Side-chain swaps in a nanobody against a bacterial DUF4314 protein

The target is a bacterial DUF4314 domain-containing protein: MSNKTSKFRPGDIVRVLNGVRDPDFQANIGGWSGKVEEVDLIEDGSWLYTIVWDQDTLSVAGDDYESECERNNLDFERIYLEEKDLELIIISGSDNNDSFLA

The starting nanobody, numbered sequentially along its chain: QVQLAESGGGLVQPGGSLRLSCSASGGISYIKEMGWYRQAPGKQRELVASISMFEDGTTNYADSVKGRFTISRDNVEKRVYLEMNNLKPEDTAVYYCNAVRRFSDYWGQGTQVTVSS

In silico complex, binder last:
């Protein structure tokens, strides 16, 4: 069971695939990007990723997304997404660069 | 929003047992953790037991309940149980179900457990 390897690791920079929506309130989040903070294995064997949105994404998401998160008692800076919804844009290689896209 | 429904509290004699149940409902992607906290009059709310809802199922217990209480889960039903054995008067409290989802805590209304000698 535990010899599966996740596609992404903490520190990787990922982008949300086109057509993906926020799982709680269906906002379109395709094209949004951020850094993988944490990787978890969930019960059905899927990998779940904690994504911290980058500053460009937070600017694009704007007040509407933040307000919707607040209305639902959710953190607007981070999200859970499954592996199938993400693609790698920057490998964190040997350098752990927190502001890679900035 | 996540809604938590508790049941199973009541009045019991010292040495007795109770089983608490809590279910989560509502728009509920990815509950990370569920558990139980308790609050006695004049005291702060304290962790009793928690269980990861992710694959690892990791449990944590307060030292005061280790060996007497057991937390378990049913991920299909989004439900957790607390089996409380060898209850003592100091276990008297309101017990609150807790869920952690998307980096926020959610709380039930609480269920009274009274252990009366």

All structures and outcomes here are computed rather than measured, with each effect judged by comparing predicted interfaces.

Step 1. F54L and E55M change the nanobody's CDR2. F54 rests against target D40, I42 and L48, while E55 lies along target L41, I42 and E43 and pairs its backbone with that of L41. The swaps are predicted to weaken binding, so the starting design remains the incumbent. M55 keeps the glutamate's contacts, but L54 reaches only D40. Losing hydrophobic cover over I42 and L48 is the likely cost, despite gains elsewhere such as a salt bridge from binder K32 to target D40.

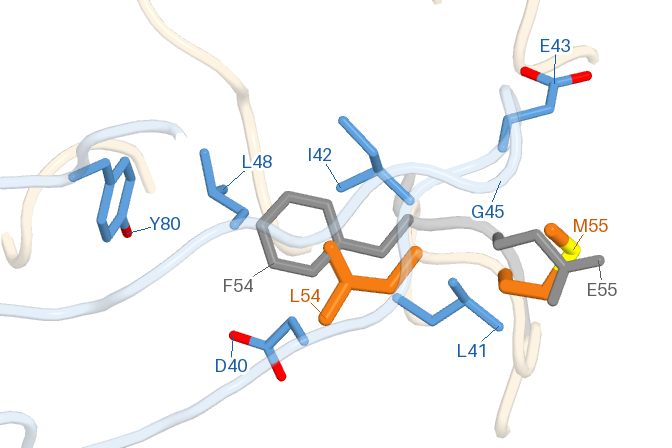
F54L and E55M beside target D40, L41, I42, E43 and L48, with old side chains in gray, new ones in orange and target residues in blue. Each close-up shows one of several predicted models, with close polar atoms joined by dashes; the text follows the consensus of the predictions, so the two can differ.

Step 2. K32Y replaces a CDR1 lysine that forms a salt bridge with target E38, and Y106I replaces a CDR3 tyrosine that hydrogen-bonds to the backbone of target N72 and N73. The pair is predicted to be strongly deleterious. The nanobody can no longer be placed reliably, so there are no new contacts to read. Both swaps remove a polar interaction, and either could be responsible.

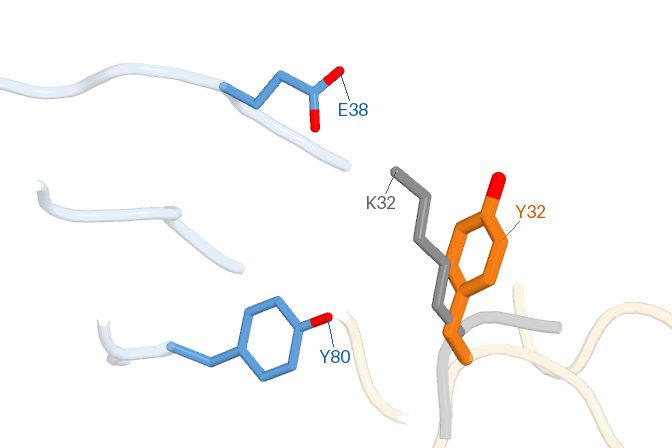
K32Y with target E38 and Y80.

Step 3. K32Y now comes with E55S, altering the partner of target E38 and the side chain lying along target L41 to E43. Binding is predicted to weaken sharply, and the docking is again uncertain. The swap shared with step 2 makes the lost salt bridge a suspect, although neither step tests it alone.

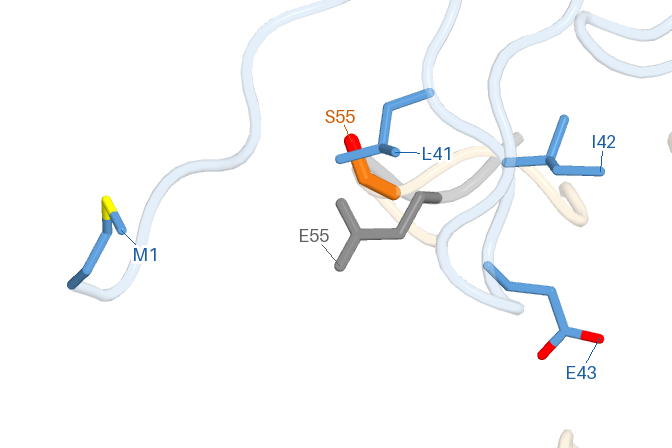
E55S near target L41, I42 and E43.

Step 4. Y30W and F103G change two aromatics. In CDR1, Y30 contacts target I42, L48, Y80 and E82 and hydrogen-bonds to E82; in CDR3, F103 sits against target T50, D75, R78 and Y80. The combination is predicted to be beneficial and becomes the incumbent. W30 touches target P23, L48, Y80 and E82, G103 only grazes D75, and binder R102 gains a backbone hydrogen bond to Y80. The broader indole may cover this patch better, or glycine may let CDR3 settle closer, and the two effects cannot be separated here.

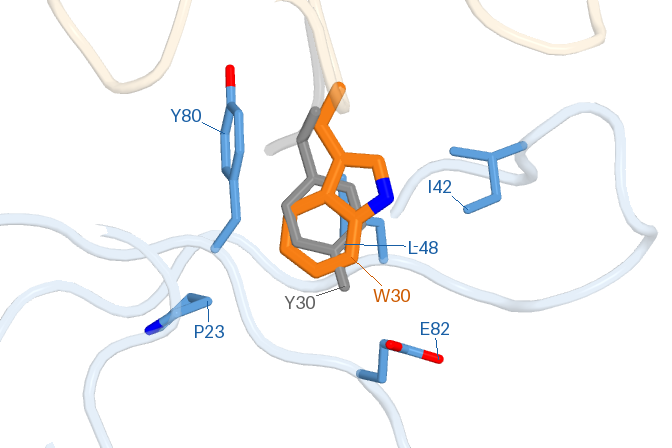
Y30W among target P23, I42, L48, Y80 and E82.

Step 5. K32R and F54W enlarge the residue paired with target E38 and the ring over target D40, I42 and L48. A large loss of binding is predicted, with no dependable placement of the nanobody. Positive charge and aromatic character are both preserved, so size or shape may be the problem at one or both sites.

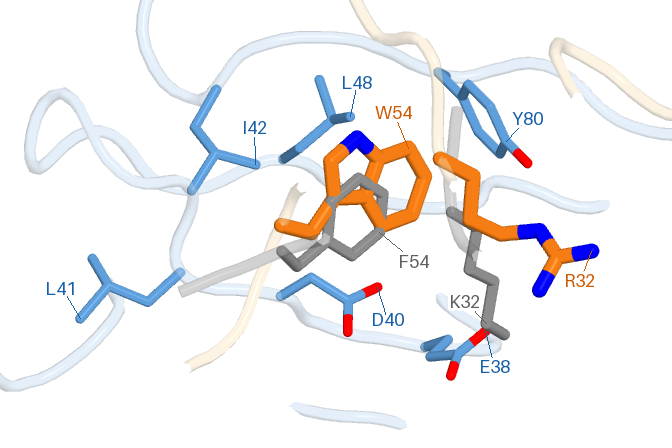
K32R and F54W with target E38, D40, I42 and L48.

Step 6. W30Y restores tyrosine where the indole meets target P23, L48, Y80 and E82, and S104A removes a hydroxyl bonded to the backbone of target N73. This is predicted to be deleterious. Y30 regains I42 and the hydrogen bond to E82 but misses P23, while A104 only brushes target N73 to D75. The result fits a preference for tryptophan at position 30, though the serine swap may contribute.

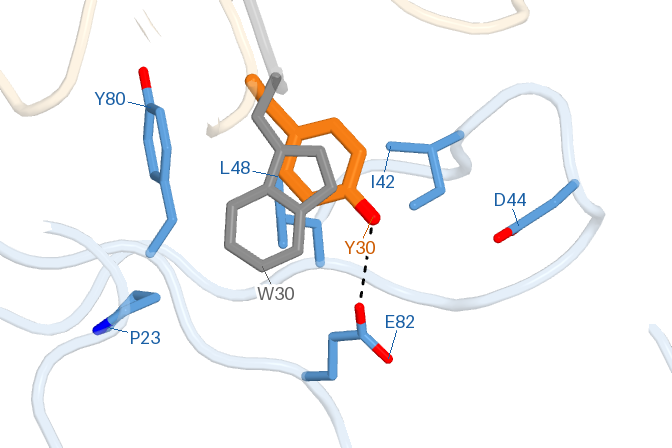
W30Y against target P23, I42, L48, Y80 and E82.

Step 7. R101K and R102L change neighboring CDR3 arginines. R101 forms a salt bridge with target D24. R102 pairs with target D22 and D24, hydrogen-bonds to Y65, and lies against L74, I79 and Y80, with a backbone bond to Y80. The swaps are predicted to strengthen binding, and both are carried forward. K101 keeps the D24 bridge and adds contact with L74, while L102 nestles against target R78, I79 and Y80 with its backbone bond intact. Binder S29 also engages target P23 and D24 more fully, though S104 loses its bond to N73. A plausible reading is that lysine is enough to satisfy D24, and that a compact hydrophobe suits the strand around I79.

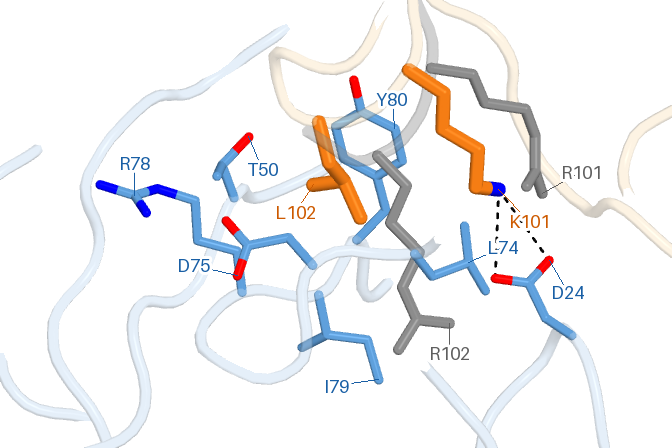
R101K and R102L beside target D24, L74, R78, I79 and Y80.

Step 8. W30M replaces the indole that now spans target P23, I42, L48, Y80 and E82, and Y106H replaces the tyrosine that touches target N73 and bonds to its backbone. Predicted binding is much weaker, and the complex has no trustworthy arrangement. A flexible methionine probably cannot stand in for a broad, flat ring, but this step alone does not clear the histidine.

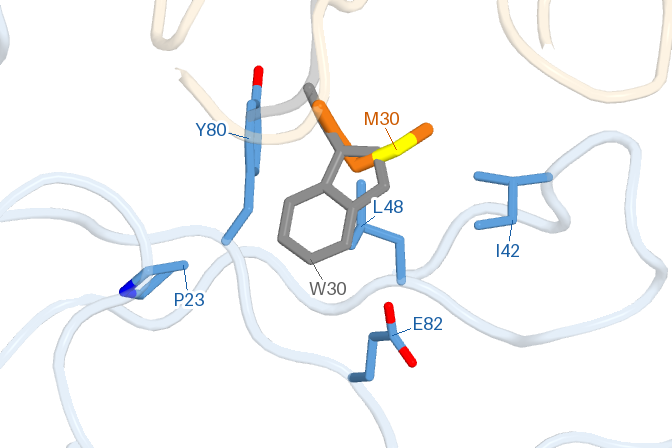
W30M with target P23, I42, L48, Y80 and E82.

Step 9. F54I takes the ring away from target D40, I42 and L48, while L102F introduces one where leucine meets target R78, I79 and Y80. Together they are predicted to be highly deleterious, leaving the binding geometry unresolved. Isoleucine may fall short at position 54 as leucine did in step 1, and phenylalanine may fit poorly at 102.

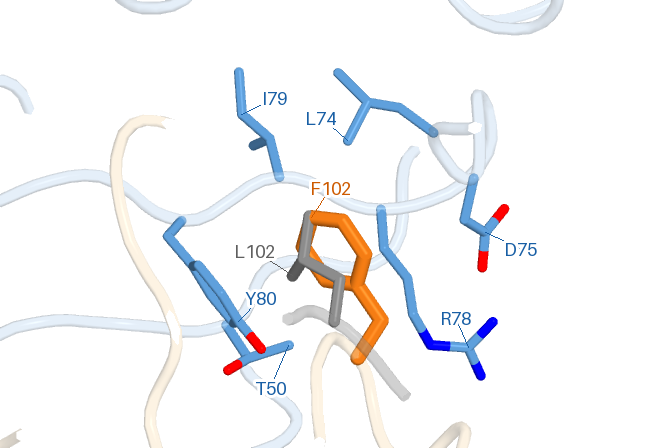
L102F near target L74, R78, I79 and Y80.

Step 10. S29E changes a serine that touches target P23 and hydrogen-bonds to D24 through both side chain and backbone. E55D shortens the residue running along target L41 to E43. The pair is predicted to weaken binding severely, and no reliable complex emerges. A carboxylate next to D24 would plausibly be repelled, and aspartate may be too short to keep the contacts at position 55.

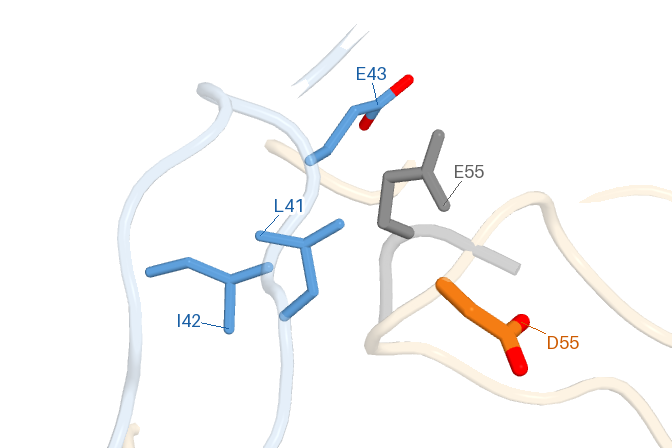
E55D with target L41, I42 and E43, the variant superimposed on the incumbent's pose.

Step 11. G26D and G27S add side chains to two CDR1 glycines that only skim target N72 and D24, respectively. The change is predicted to be beneficial, and both swaps join the incumbent. D26 has no consistent target partner, and S27 still just grazes D24. The gains appear elsewhere: binder V2 pairs its backbone with that of target N72, and binder I28 meets target L74. Since the swapped residues' own contacts don't explain the result, the effect may be indirect, perhaps through a less flexible loop.

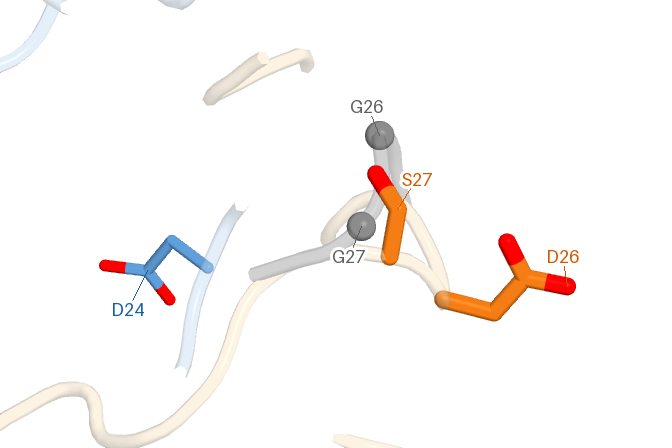
G26D and G27S with target D24.

Step 12. I28V trims the side chain against target D24 and L74, and W30L shrinks the one covering target P23, I42, L48, Y80 and E82. A steep drop in binding is predicted, and the nanobody's position becomes uncertain. As in step 8, losing the aromatic ring at position 30 is a likely cause, with a possible added cost from the shorter valine.

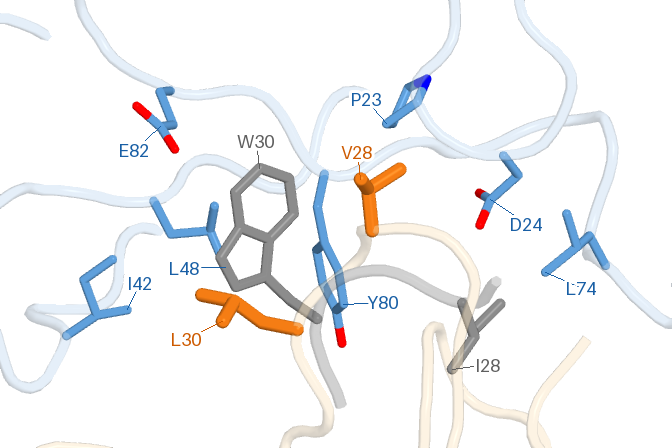
I28V and W30L among target P23, D24, L48, L74 and Y80.

Step 13. I28N puts a polar amide where isoleucine contacts target D24 and L74, and L102M puts an unbranched chain where leucine contacts target R78 to Y80. These swaps are predicted to be strongly deleterious. M102 keeps leucine's contacts and adds L74, whereas N28 makes no lasting contact. Binder Q1 and S29 lose backbone bonds to target N72 and D24, respectively, although binder K32 gains a bridge to D40. That pattern points more toward position 28, where a hydrophobe may hold CDR1 and the N-terminus in place.

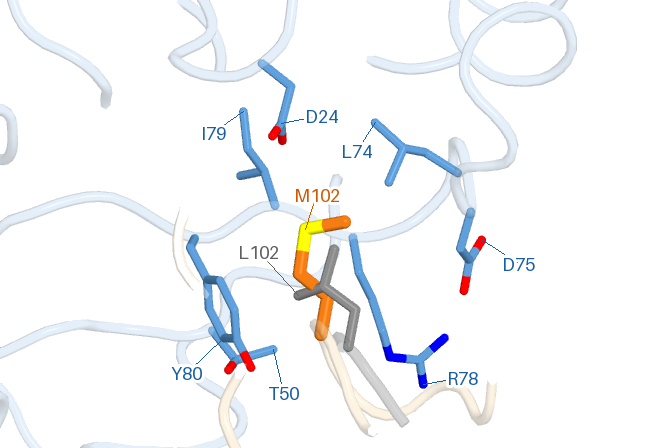
L102M beside target L74, R78, I79 and Y80.

Step 14. S29F and E55L put hydrophobes in place of the serine at target P23 and D24 and the glutamate along target L41 to E43. The prediction is weaker binding. L55 reproduces the glutamate's contacts. F29 keeps P23 and the backbone bond to D24 but cannot make the side-chain bond, and binder I28 slips off target L74. The missing hydroxyl or extra bulk at position 29 is therefore the likelier explanation.

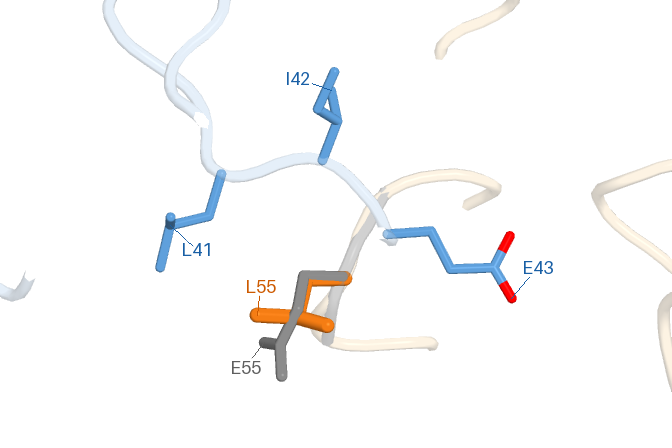
E55L along target L41, I42 and E43.

Step 15. W30L is paired with L102Y, changing the indole over target P23, I42, L48, Y80 and E82 and the leucine against target R78 to Y80. Binding is predicted to weaken greatly, with no credible docked arrangement. Both swaps echo earlier losses: a non-aromatic residue at 30 in steps 8 and 12, and a ring at 102 in step 9.

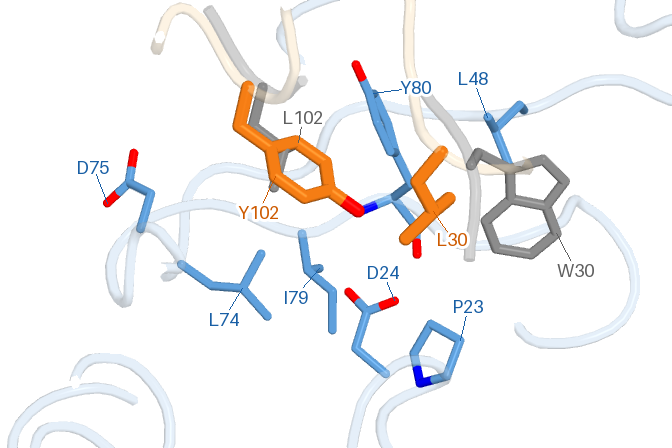
W30L and L102Y near target P23, L48, I79 and Y80, the variant overlaid on the incumbent's pose.

Step 16. I28G removes the side chain touching target D24 and L74, and L102I moves the branch point of the one touching target R78 to Y80. The outcome is predicted to be markedly deleterious. I102 retains leucine's contacts, but G28 only brushes P23 and D24. Binder Q1 and V2 lose their backbone bonds to target N72, and W30 leaves P23. New bonds from binder S104 and D105 to target N73 apparently do not compensate. As in step 13, I28 seems to support its neighbors' contacts.

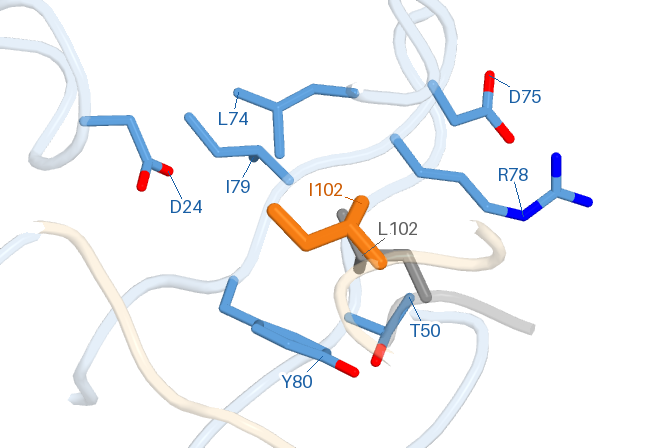
L102I with target L74, R78, I79 and Y80.

Step 17. S27H changes a serine at the fringe of target D24, and Y106H changes the tyrosine that leans on target N73 and bonds to its backbone. The pair is predicted to be roughly neutral, so the incumbent stays. H27 remains peripheral, and H106 touches N73 without the hydrogen bond. A new backbone bond from binder D105 to N73 may offset this and other losses, including binder V2's bond to N72 and I28's contact with L74. Tolerance of Y106H here suggests that W30M was the main problem in step 8.

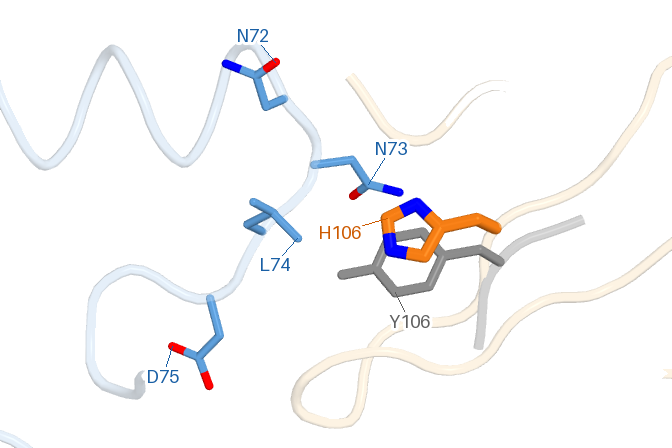
Y106H beside target N72, N73, L74 and D75.

Step 18. E55D and L102G shorten the residues lying against two target stretches, L41 to E43 and R78 to Y80. Much weaker binding is predicted. D55 loses the backbone pairing and hardly reaches L41. G102 keeps its backbone bond to Y80 but none of leucine's packing. Binder N75 and K101 also stop packing against target E43 and Y80, respectively. Both areas seem to loosen, despite a new backbone bond from binder G103 to target D75.

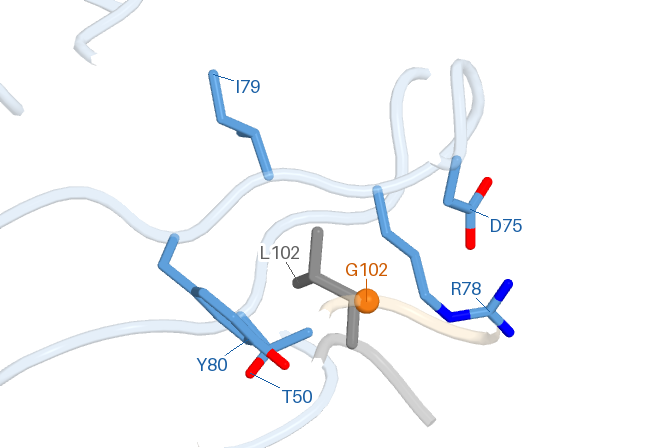
L102G near target D75, R78, I79 and Y80.

Step 19. I28Q replaces the isoleucine against target D24 and L74, and Y106K replaces the tyrosine at target N73. The swaps are predicted to be deleterious. Q28 makes only glancing contact with target P23 and D24, K106 keeps the hydrogen bond to N73 without the ring's packing, and binder V2 loses its bond to target N72. This again fits a need for a hydrophobe at 28, though the lost ring may also matter.

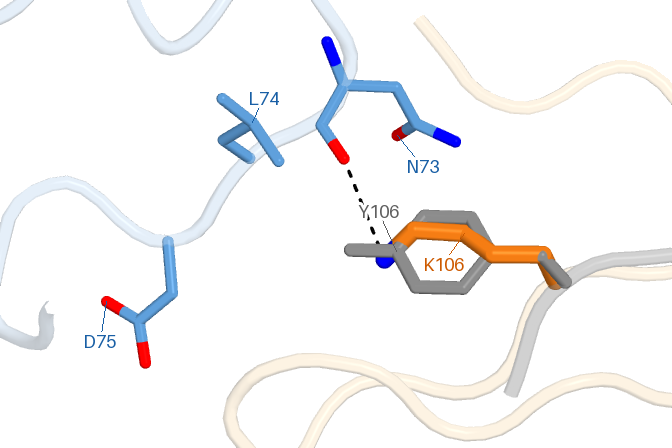
Y106K with target N73, L74 and D75.

The best design is the incumbent from step 11, carrying G26D, G27S, Y30W, R101K, R102L and F103G. It is predicted to bind far better than the start, and its interface is modelled with moderate confidence.

Its sequence: QVQLAESGGGLVQPGGSLRLSCSASDSISWIKEMGWYRQAPGKQRELVASISMFEDGTTNYADSVKGRFTISRDNVEKRVYLEMNNLKPEDTAVYYCNAVKLGSDYWGQGTQVTVSS

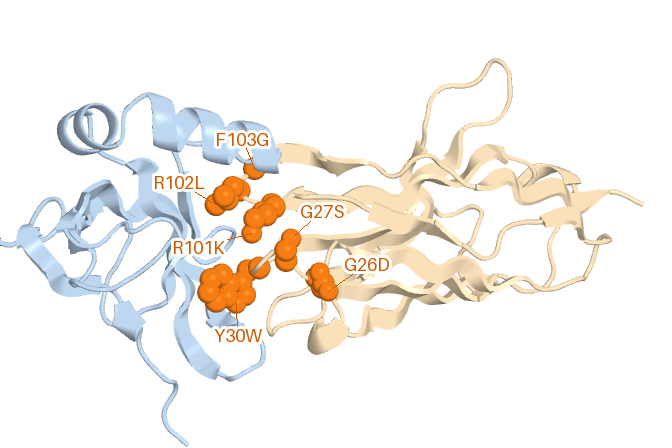
The whole final complex, with the target in pale blue, the nanobody in pale orange and side chains that differ from the start as orange spheres.

Because the swaps all come in pairs, preferences at single positions are inferences. The predictions favor a hydrophobic center built around target I42, L48, I79 and Y80. Binder position 30 does best with tryptophan, which also reaches target P23, and position 54 with phenylalanine. Position 102 favors leucine, with its backbone bonded to target Y80 and glycine beside it at 103. Variants with aliphatic residues at 30 or 54, tryptophan at 54, or a ring or glycine at 102 all fare worse. Methionine and isoleucine at 102 remain open questions, since they keep their contacts and appear only alongside swaps of I28.

Around that center, the predictions favor polar partners for the target's acidic residues: lysine at 32 for E38, and lysine at 101 and a small serine at 29 for D24. Framework R73 and N75 meet target E43 but are untested. Position 55 appears to need enough length to lie along target L41 to E43 while its backbone pairs with L41. Glutamate, methionine and leucine all manage this, whereas aspartate does not.

Toward target N72 to L74, the favored arrangement has isoleucine at 28, aspartate and serine at 26 and 27, and the nanobody's N-terminus bonded to N72. Tyrosine at 106 rests on target N73, and histidine seems tolerated there. The predictions argue against shrinking I28 or making it polar, placing an acidic or bulky residue at 29, replacing K32, or giving up the aromatic rings at 30 and 54.